Student: A loop tyrosine stands out on this target, a GATA-type domain-containing protein from Chloroflexota bacterium, and the starting nanobody gathers around its ring.

The target sequence is MAFDRPSHVCPVCGYPDLRQPPWRGDSGSFEICSSCGTHFGYEDAAGGDVLARPARYLVLREKWKAAGYPWFSPSRRPPSGWDPIRQLRRITERNRSDED

The nanobody starts as EVQLAESGGGLVEPGGSLRLSCAASGRTFSDLNIGWGRQAPGKQRELVATIYYNGRINYVDSVKGRFTISRDNAKNTVYLQMNSLKPEDTAVYYCNAAYHDDDGRASNSWGQGTQVTVSS

Predicted complex (target, then binder):
Amino acid sequence: MAFDRPSHVCPVCGYPDLRQPPWRGDSGSFEICSSCGTHFGYEDAAGGDVLARPARYLVLREKWKAAGYPWFSPSRRPPSGWDPIRQLRRITERNRSDED
Amino acid sequence: EVQLAESGGGLVEPGGSLRLSCAASGRTFSDLNIGWGRQAPGKQRELVATIYYNGRINYVDSVKGRFTISRDNAKNTVYLQMNSLKPEDTAVYYCNAAYHDDDGRASNSWGQGTQVTVSS
């Protein structure tokens, strides 16, 4: 029987395959997104200001976009046909129920 | 799969310095993102300094200008130079390695911890 691990969507770049949610309450995962390189629990901690956390994601996203949407991981290749703009649209445009 | 061996903790007076070392093995060192977290009694663990595989370095504001992280690829070792230490730096310091495993999913390894105590 195959075991599928839970996956979670990166709130910065839309990458669909985070192993953990970025945060469980006040406890960050310390996971680094393979796509955008955001280090959760650290670069998004906002000095402990939970209310500032969403604004921090926007700053990190703009930095990633400005750098040309680089793929971060040195050891995992991007998925076949990886399109970072399409990936990002899944979380920024909030399309009703349609898969893309 | 990544093994981390920490050293360099101890007791120091305020204003003093310590240098922590973290030797890593078990995966290609140049692919690892290595940093230091700390946990004071009653507090949650926080990463304070990380050097990423691509050379990016990040510090939390409370240690900027006082702590310096560096890596020596020939020795598979990351150092944390801690200067101008304050009582609020007292914590167990843990080496952390963050990487993507053979399945491509994110993984973290933590060392056993080394105590740093800043006290007069």

How should I read the results?

Tutor: All structures and effects are computed, and none is confirmed by experiment. Numbering is sequential along each chain, so that tyrosine is the target's Y42. Each mutant is built on and compared with the working design, the best so far.

Student: What does Y52M/Y59F do? In the binder's CDR2, Y52 lies against target I32 and H39 and hydrogen-bonds to H39, while Y59 only grazes Y42.

Tutor: It is predicted to bind far more weakly, with no reliable placement on the target. Methionine lacks the ring and hydroxyl that Y52 offers, a plausible cause, though the paired change prevents firm blame.

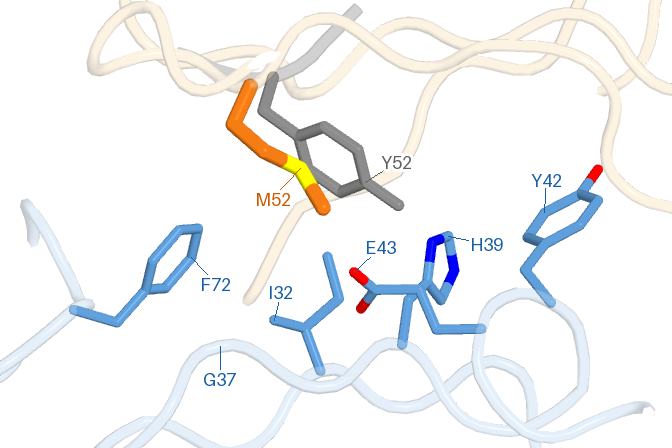
Y52M near target I32 and H39, with the old side chain gray, the new one orange and target residues blue. Throughout, dashed lines are the polar contacts of just the one model drawn; some don't hold up in repeat predictions, and the text doesn't count them.

Student: And Y52L/Y53H? Binder Y53 rests on target F72 and P74 and hydrogen-bonds to the F72 backbone.

Tutor: Computed binding drops sharply, again without a trustworthy pose. Leucine cannot make a side-chain hydrogen bond and histidine has a shorter reach than tyrosine, so either could be responsible.

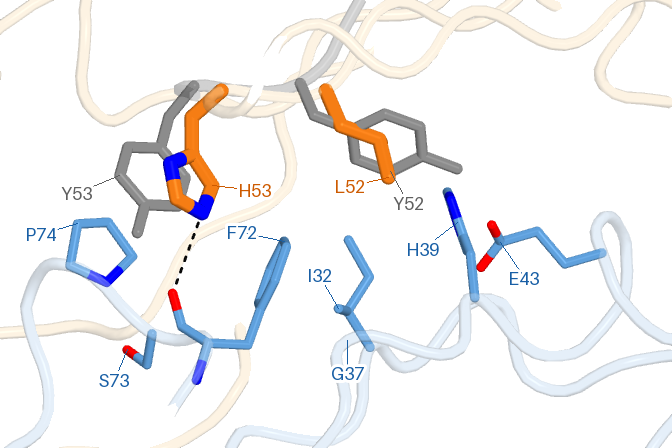
Y52L/Y53H beside target I32, H39, F72 and P74.

Student: What about R56F/D103K? Binder R56, in CDR2, forms a salt bridge with target E43 and hydrogen-bonds to the G37 backbone. D103, in CDR3, just brushes target R76.

Tutor: That is a large predicted loss, and the complex is too uncertain to read. Phenylalanine cannot pair with E43, and lysine brings positive charge toward an arginine; both may hurt.

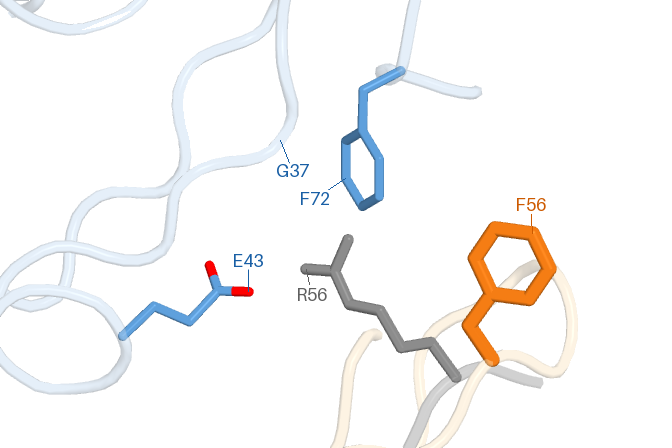
R56F near target G37, E43 and F72.

Student: Suppose that same binder arginine changes alone, as R56I?

Tutor: This is expected to reduce affinity. Isoleucine finds no lasting contact, suggesting that the position needs a long, charged side chain to reach E43.

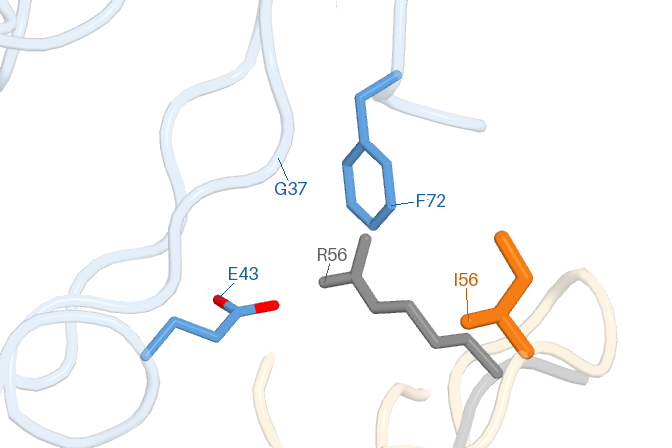
R56I with target G37, E43 and F72.

Student: How does A106G/N108Q fare in CDR3? A106 touches target E31 and hydrogen-bonds to R19 through its backbone, and N108 bonds to the backbone of target F30.

Tutor: It is predicted to bind much more tightly and becomes the working design. The G106 backbone bonds to both R19 and E31, and Q108 reaches the backbone of target S29. Binder D101 and D103 gain salt bridges to R19, and binder N33 meets target F72. Losing the methyl may let the loop settle closer, but the longer glutamine could matter as much.

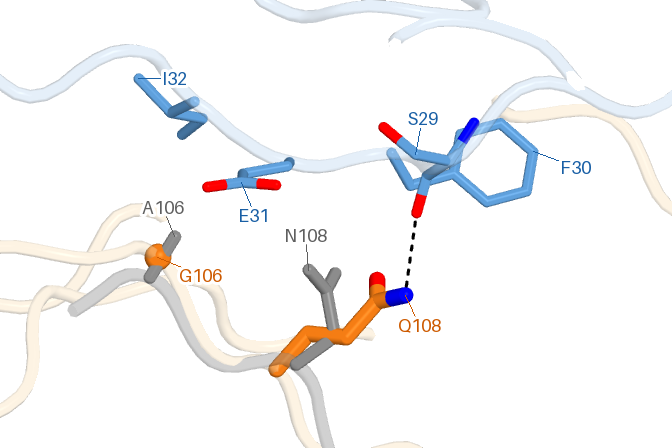
A106G/N108Q alongside target S29, F30, E31 and I32.

Student: What of D31G in CDR1, where the aspartate sits against target P74 and S75?

Tutor: Computed binding goes down. Glycine hardly reaches P74, and although binder R105 gains a salt bridge with target D17, the N33–F72 and D103–R19 contacts disappear. The aspartate probably helps seat this edge of the interface.

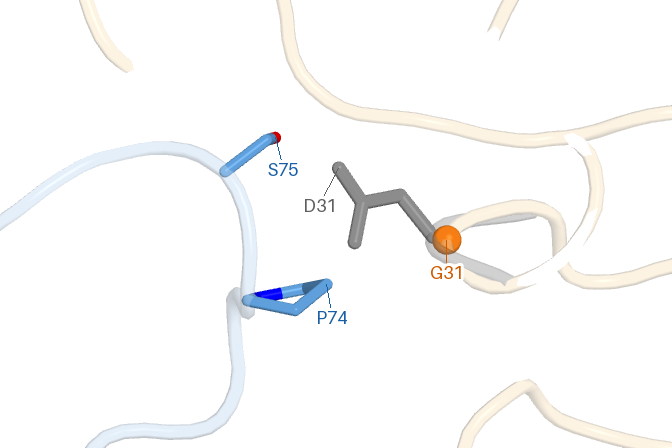
D31G next to target P74 and S75.

Student: And G106I, replacing the glycine whose backbone bonds to target R19 and E31?

Tutor: The mutation is predicted to be severely damaging. Isoleucine contacts target E31 and I32, but those backbone bonds go, along with binder A98's contact with I32 and the D103–R19 bridge. Its branched bulk seems to hold the loop away from the surface.

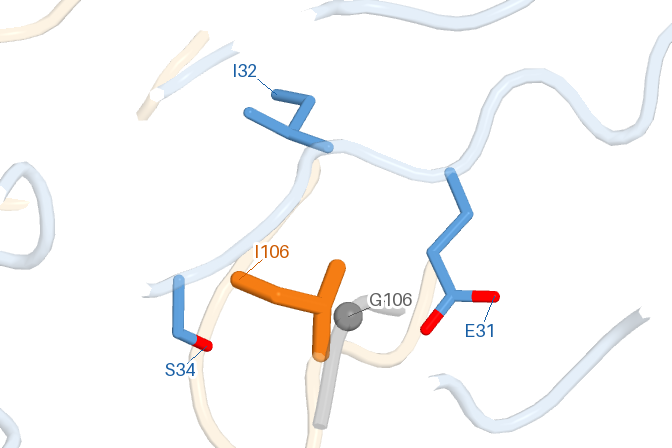
G106I against target E31, I32 and S34.

Student: Next door, binder S107 hydrogen-bonds to target R19. What happens with S107K?

Tutor: It is predicted to bind more weakly. Lysine makes no consistent contact, and binder H100 loses its hold on target F72 and S73. A positive charge beside R19 is a likely liability.

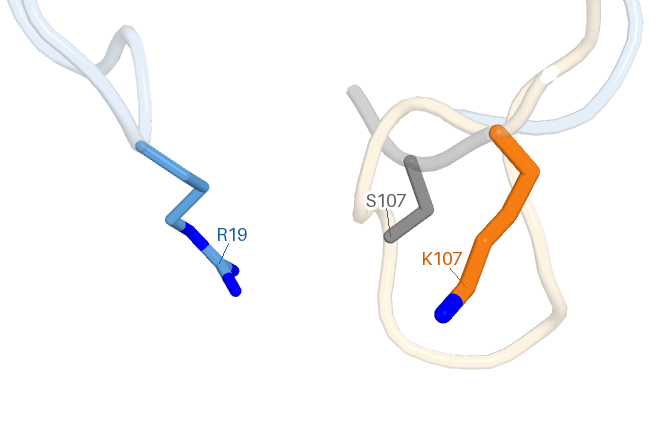
S107K near target R19.

Student: In CDR2, N58 leans on target Y42 and hydrogen-bonds to it through the backbone. What does N58R do?

Tutor: It is expected to enhance affinity, and it joins the working design. Arginine keeps both interactions and also lies against target E43, while binder Q108 gains contact with F30. The longer side chain covers more surface beside an acidic residue, which apparently outweighs its closeness to the target's own R56.

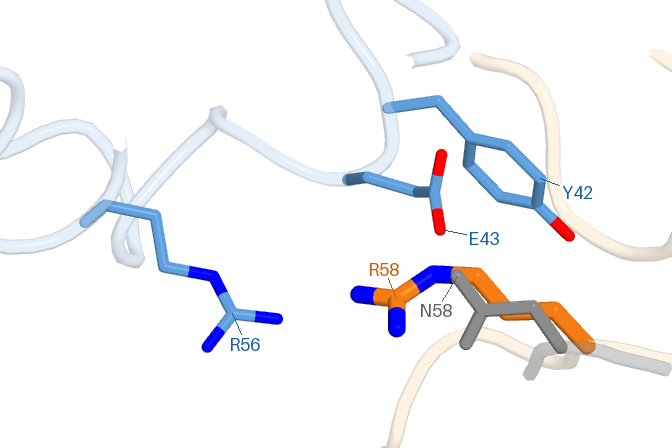
N58R with target Y42, E43 and R56.

Student: How about Y53D alone, at the tyrosine that meets target F72 and P74?

Tutor: Computed binding falls steeply, and no dependable pose emerges. A short, charged aspartate is probably a poor substitute for a ring on this nonpolar patch.

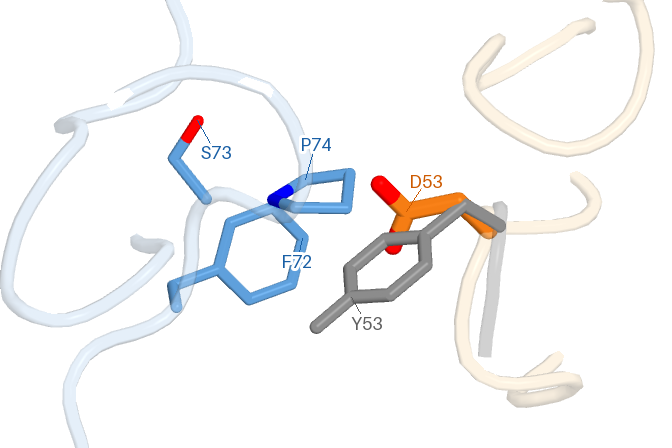
Y53D near target F72, S73 and P74, with the mutant laid onto the earlier design's pose.

Student: And Y59I, at the binder tyrosine that skims target Y42?

Tutor: It is predicted to be tolerated, with essentially no change, and the working design stays as it is. Isoleucine makes equally faint contact, so this side chain seems to matter little. That points to Y52M as the likelier problem in Y52M/Y59F.

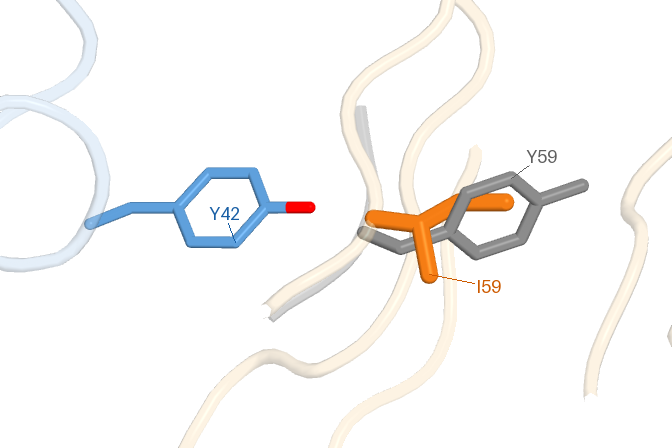
Y59I beside target Y42.

Student: Binder D103 now forms salt bridges with target R5 and R19. What follows from D103P?

Tutor: A large predicted loss. Proline only grazes R19 and R76, and the nanobody shifts, pulling its D31 off target P74 and S75 and its N33 off I32. Removing the charge and constraining the loop's backbone could both contribute.

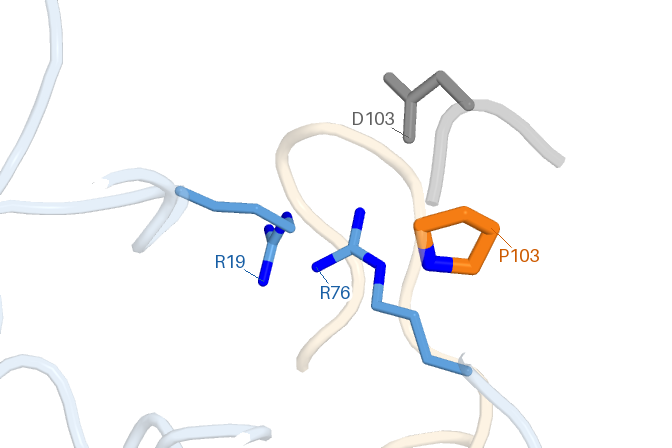
D103P near target R19 and R76, with the old binder laid onto the new pose.

Student: What about Y53R/S107N, altering the ring on target F72 and P74 and the serine bonded to R19?

Tutor: This mutant is predicted to bind far more weakly. R53 still touches P74 but loses F72, and N107 scarcely meets R19. Binder D31 and N33 also lose contacts around P74 and F72. I suspect the missing ring, given Y53D, but the asparagine may share the blame.

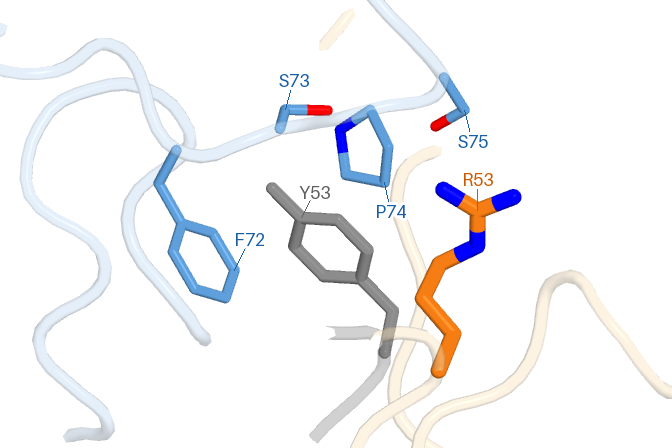
Y53R with target F72, S73, P74 and S75.

Student: Binder R105 lies along target R5, D17, L18 and R19, close to the charges of both arginines, and hydrogen-bonds to the P6 backbone. How does R105N do?

Tutor: It is expected to reduce affinity greatly. Asparagine is left with a glancing touch on R19, and distant contacts go too, including binder L47 on target H39. The arginine's long surface and backbone partner appear to be worth more than any repulsion costs.

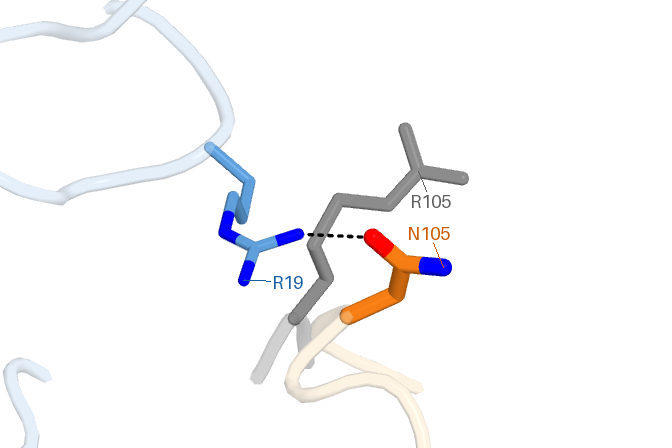
R105N near target R19, with the old binder laid onto the new pose.

Student: And Y53F/R56K? The binder's tyrosine bonds to the target's F72 backbone, and its arginine pairs with E43.

Tutor: Computed binding goes down. F53 stays on F72 and P74 but lacks the hydrogen bond, and K56 holds no stable contact, although binder R58 takes over the bridge to E43. Ring and charge alone seem insufficient, though I cannot say whether the hydroxyl or the guanidinium is missed more.

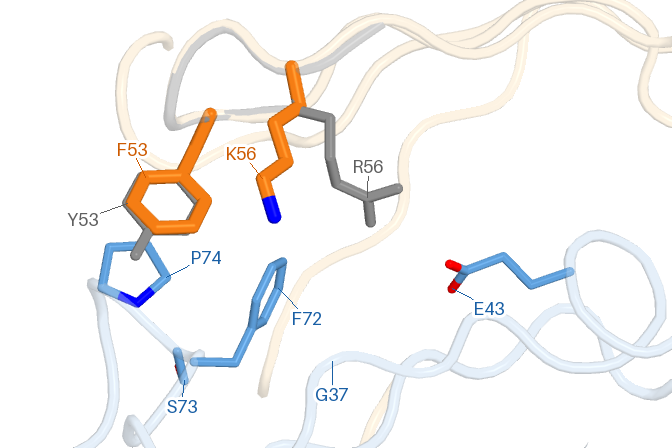
Y53F/R56K among target G37, E43, F72 and P74.

Student: What does N33G/Y53I give? N33, in CDR1, touches target I32 and F72, and Y53 covers F72 and P74.

Tutor: The pair is predicted to be very damaging, leaving no credible pose. Glycine removes a side chain and isoleucine has neither ring nor hydroxyl, so F72 may lose support from both.

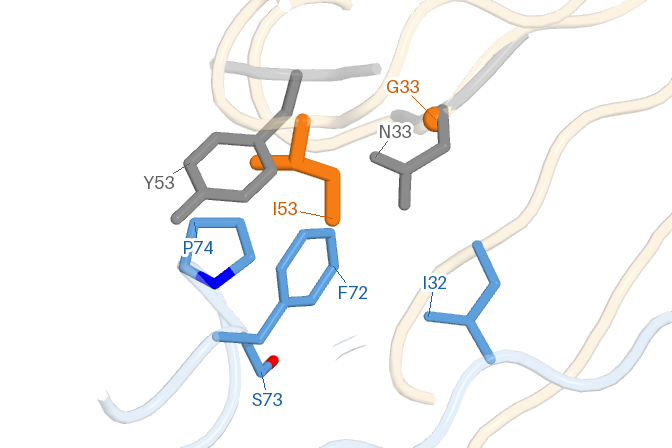
N33G/Y53I near target I32, F72 and P74, with the mutant laid onto the earlier design's pose.

Student: How about G104W/S107Q? The backbone of binder G104 hydrogen-bonds to target Y15 and S34, and S107 bonds to R19.

Tutor: Predicted affinity falls a long way. W104 merely brushes R19, the backbone bonds vanish, and Q107 finds no steady partner. Tryptophan probably cannot fit where glycine nestles, though its effect is not separated from the glutamine's.

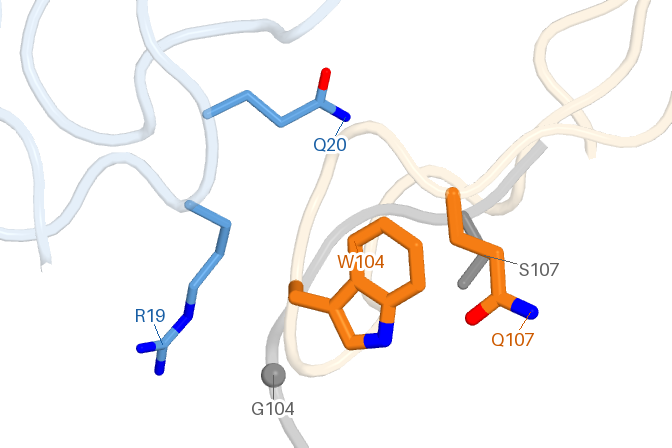
G104W/S107Q near target R19 and Q20, with the old binder laid onto the new pose.

Student: And S107Y, at that same serine bonded to target R19?

Tutor: Computed binding is about unchanged, so the mutation is not kept. Tyrosine lies against R19 and binder R105 gains a bridge to D17, while D101 and D103 lose theirs to R19. These changes may cancel, and the position evidently has room for a ring.

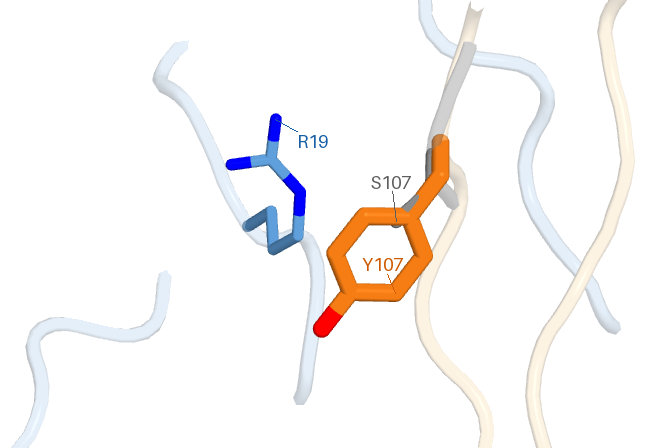
S107Y against target R19.

Student: Which design comes out best overall?

Tutor: The one carrying N58R/A106G/N108Q, which is predicted to bind much more tightly than the start, with a confidently modelled interface.

Its sequence is EVQLAESGGGLVEPGGSLRLSCAASGRTFSDLNIGWGRQAPGKQRELVATIYYNGRIRYVDSVKGRFTISRDNAKNTVYLQMNSLKPEDTAVYYCNAAYHDDDGRGSQSWGQGTQVTVSS

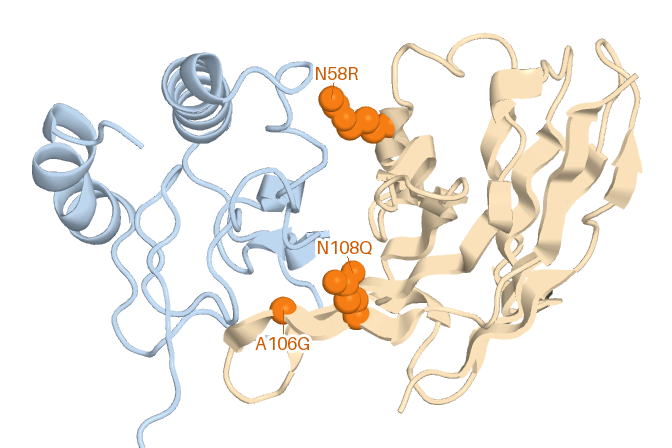
The whole final complex, with the target pale blue, the binder pale orange and side chains that differ from the start as orange spheres.

Student: So what does this target want from a binder?

Tutor: The predictions favor tyrosines at binder 52 and 53, offering rings and hydrogen bonds to target I32 and H39 and to F72 and P74, with D31 supporting that edge. Around target Y42 and E43, they favor arginines at binder 56 and 58. Binder L47, T50, V60, H100 and W110 also make contacts, but remain untested.

In CDR3, they favor glycines at 104 and 106, whose backbones bond to the target, with Q108 accompanying G106. Aspartate at 103 suits target R5 and R19, and a long arginine at 105 reaches the P6 backbone. Binder 59 accepts isoleucine, and 107 accepts serine or tyrosine. The predictions argue against bulk at the glycines, proline at 103, lysine at 107, shorter side chains at 56 or 105, and giving up the tyrosines at 52 and 53.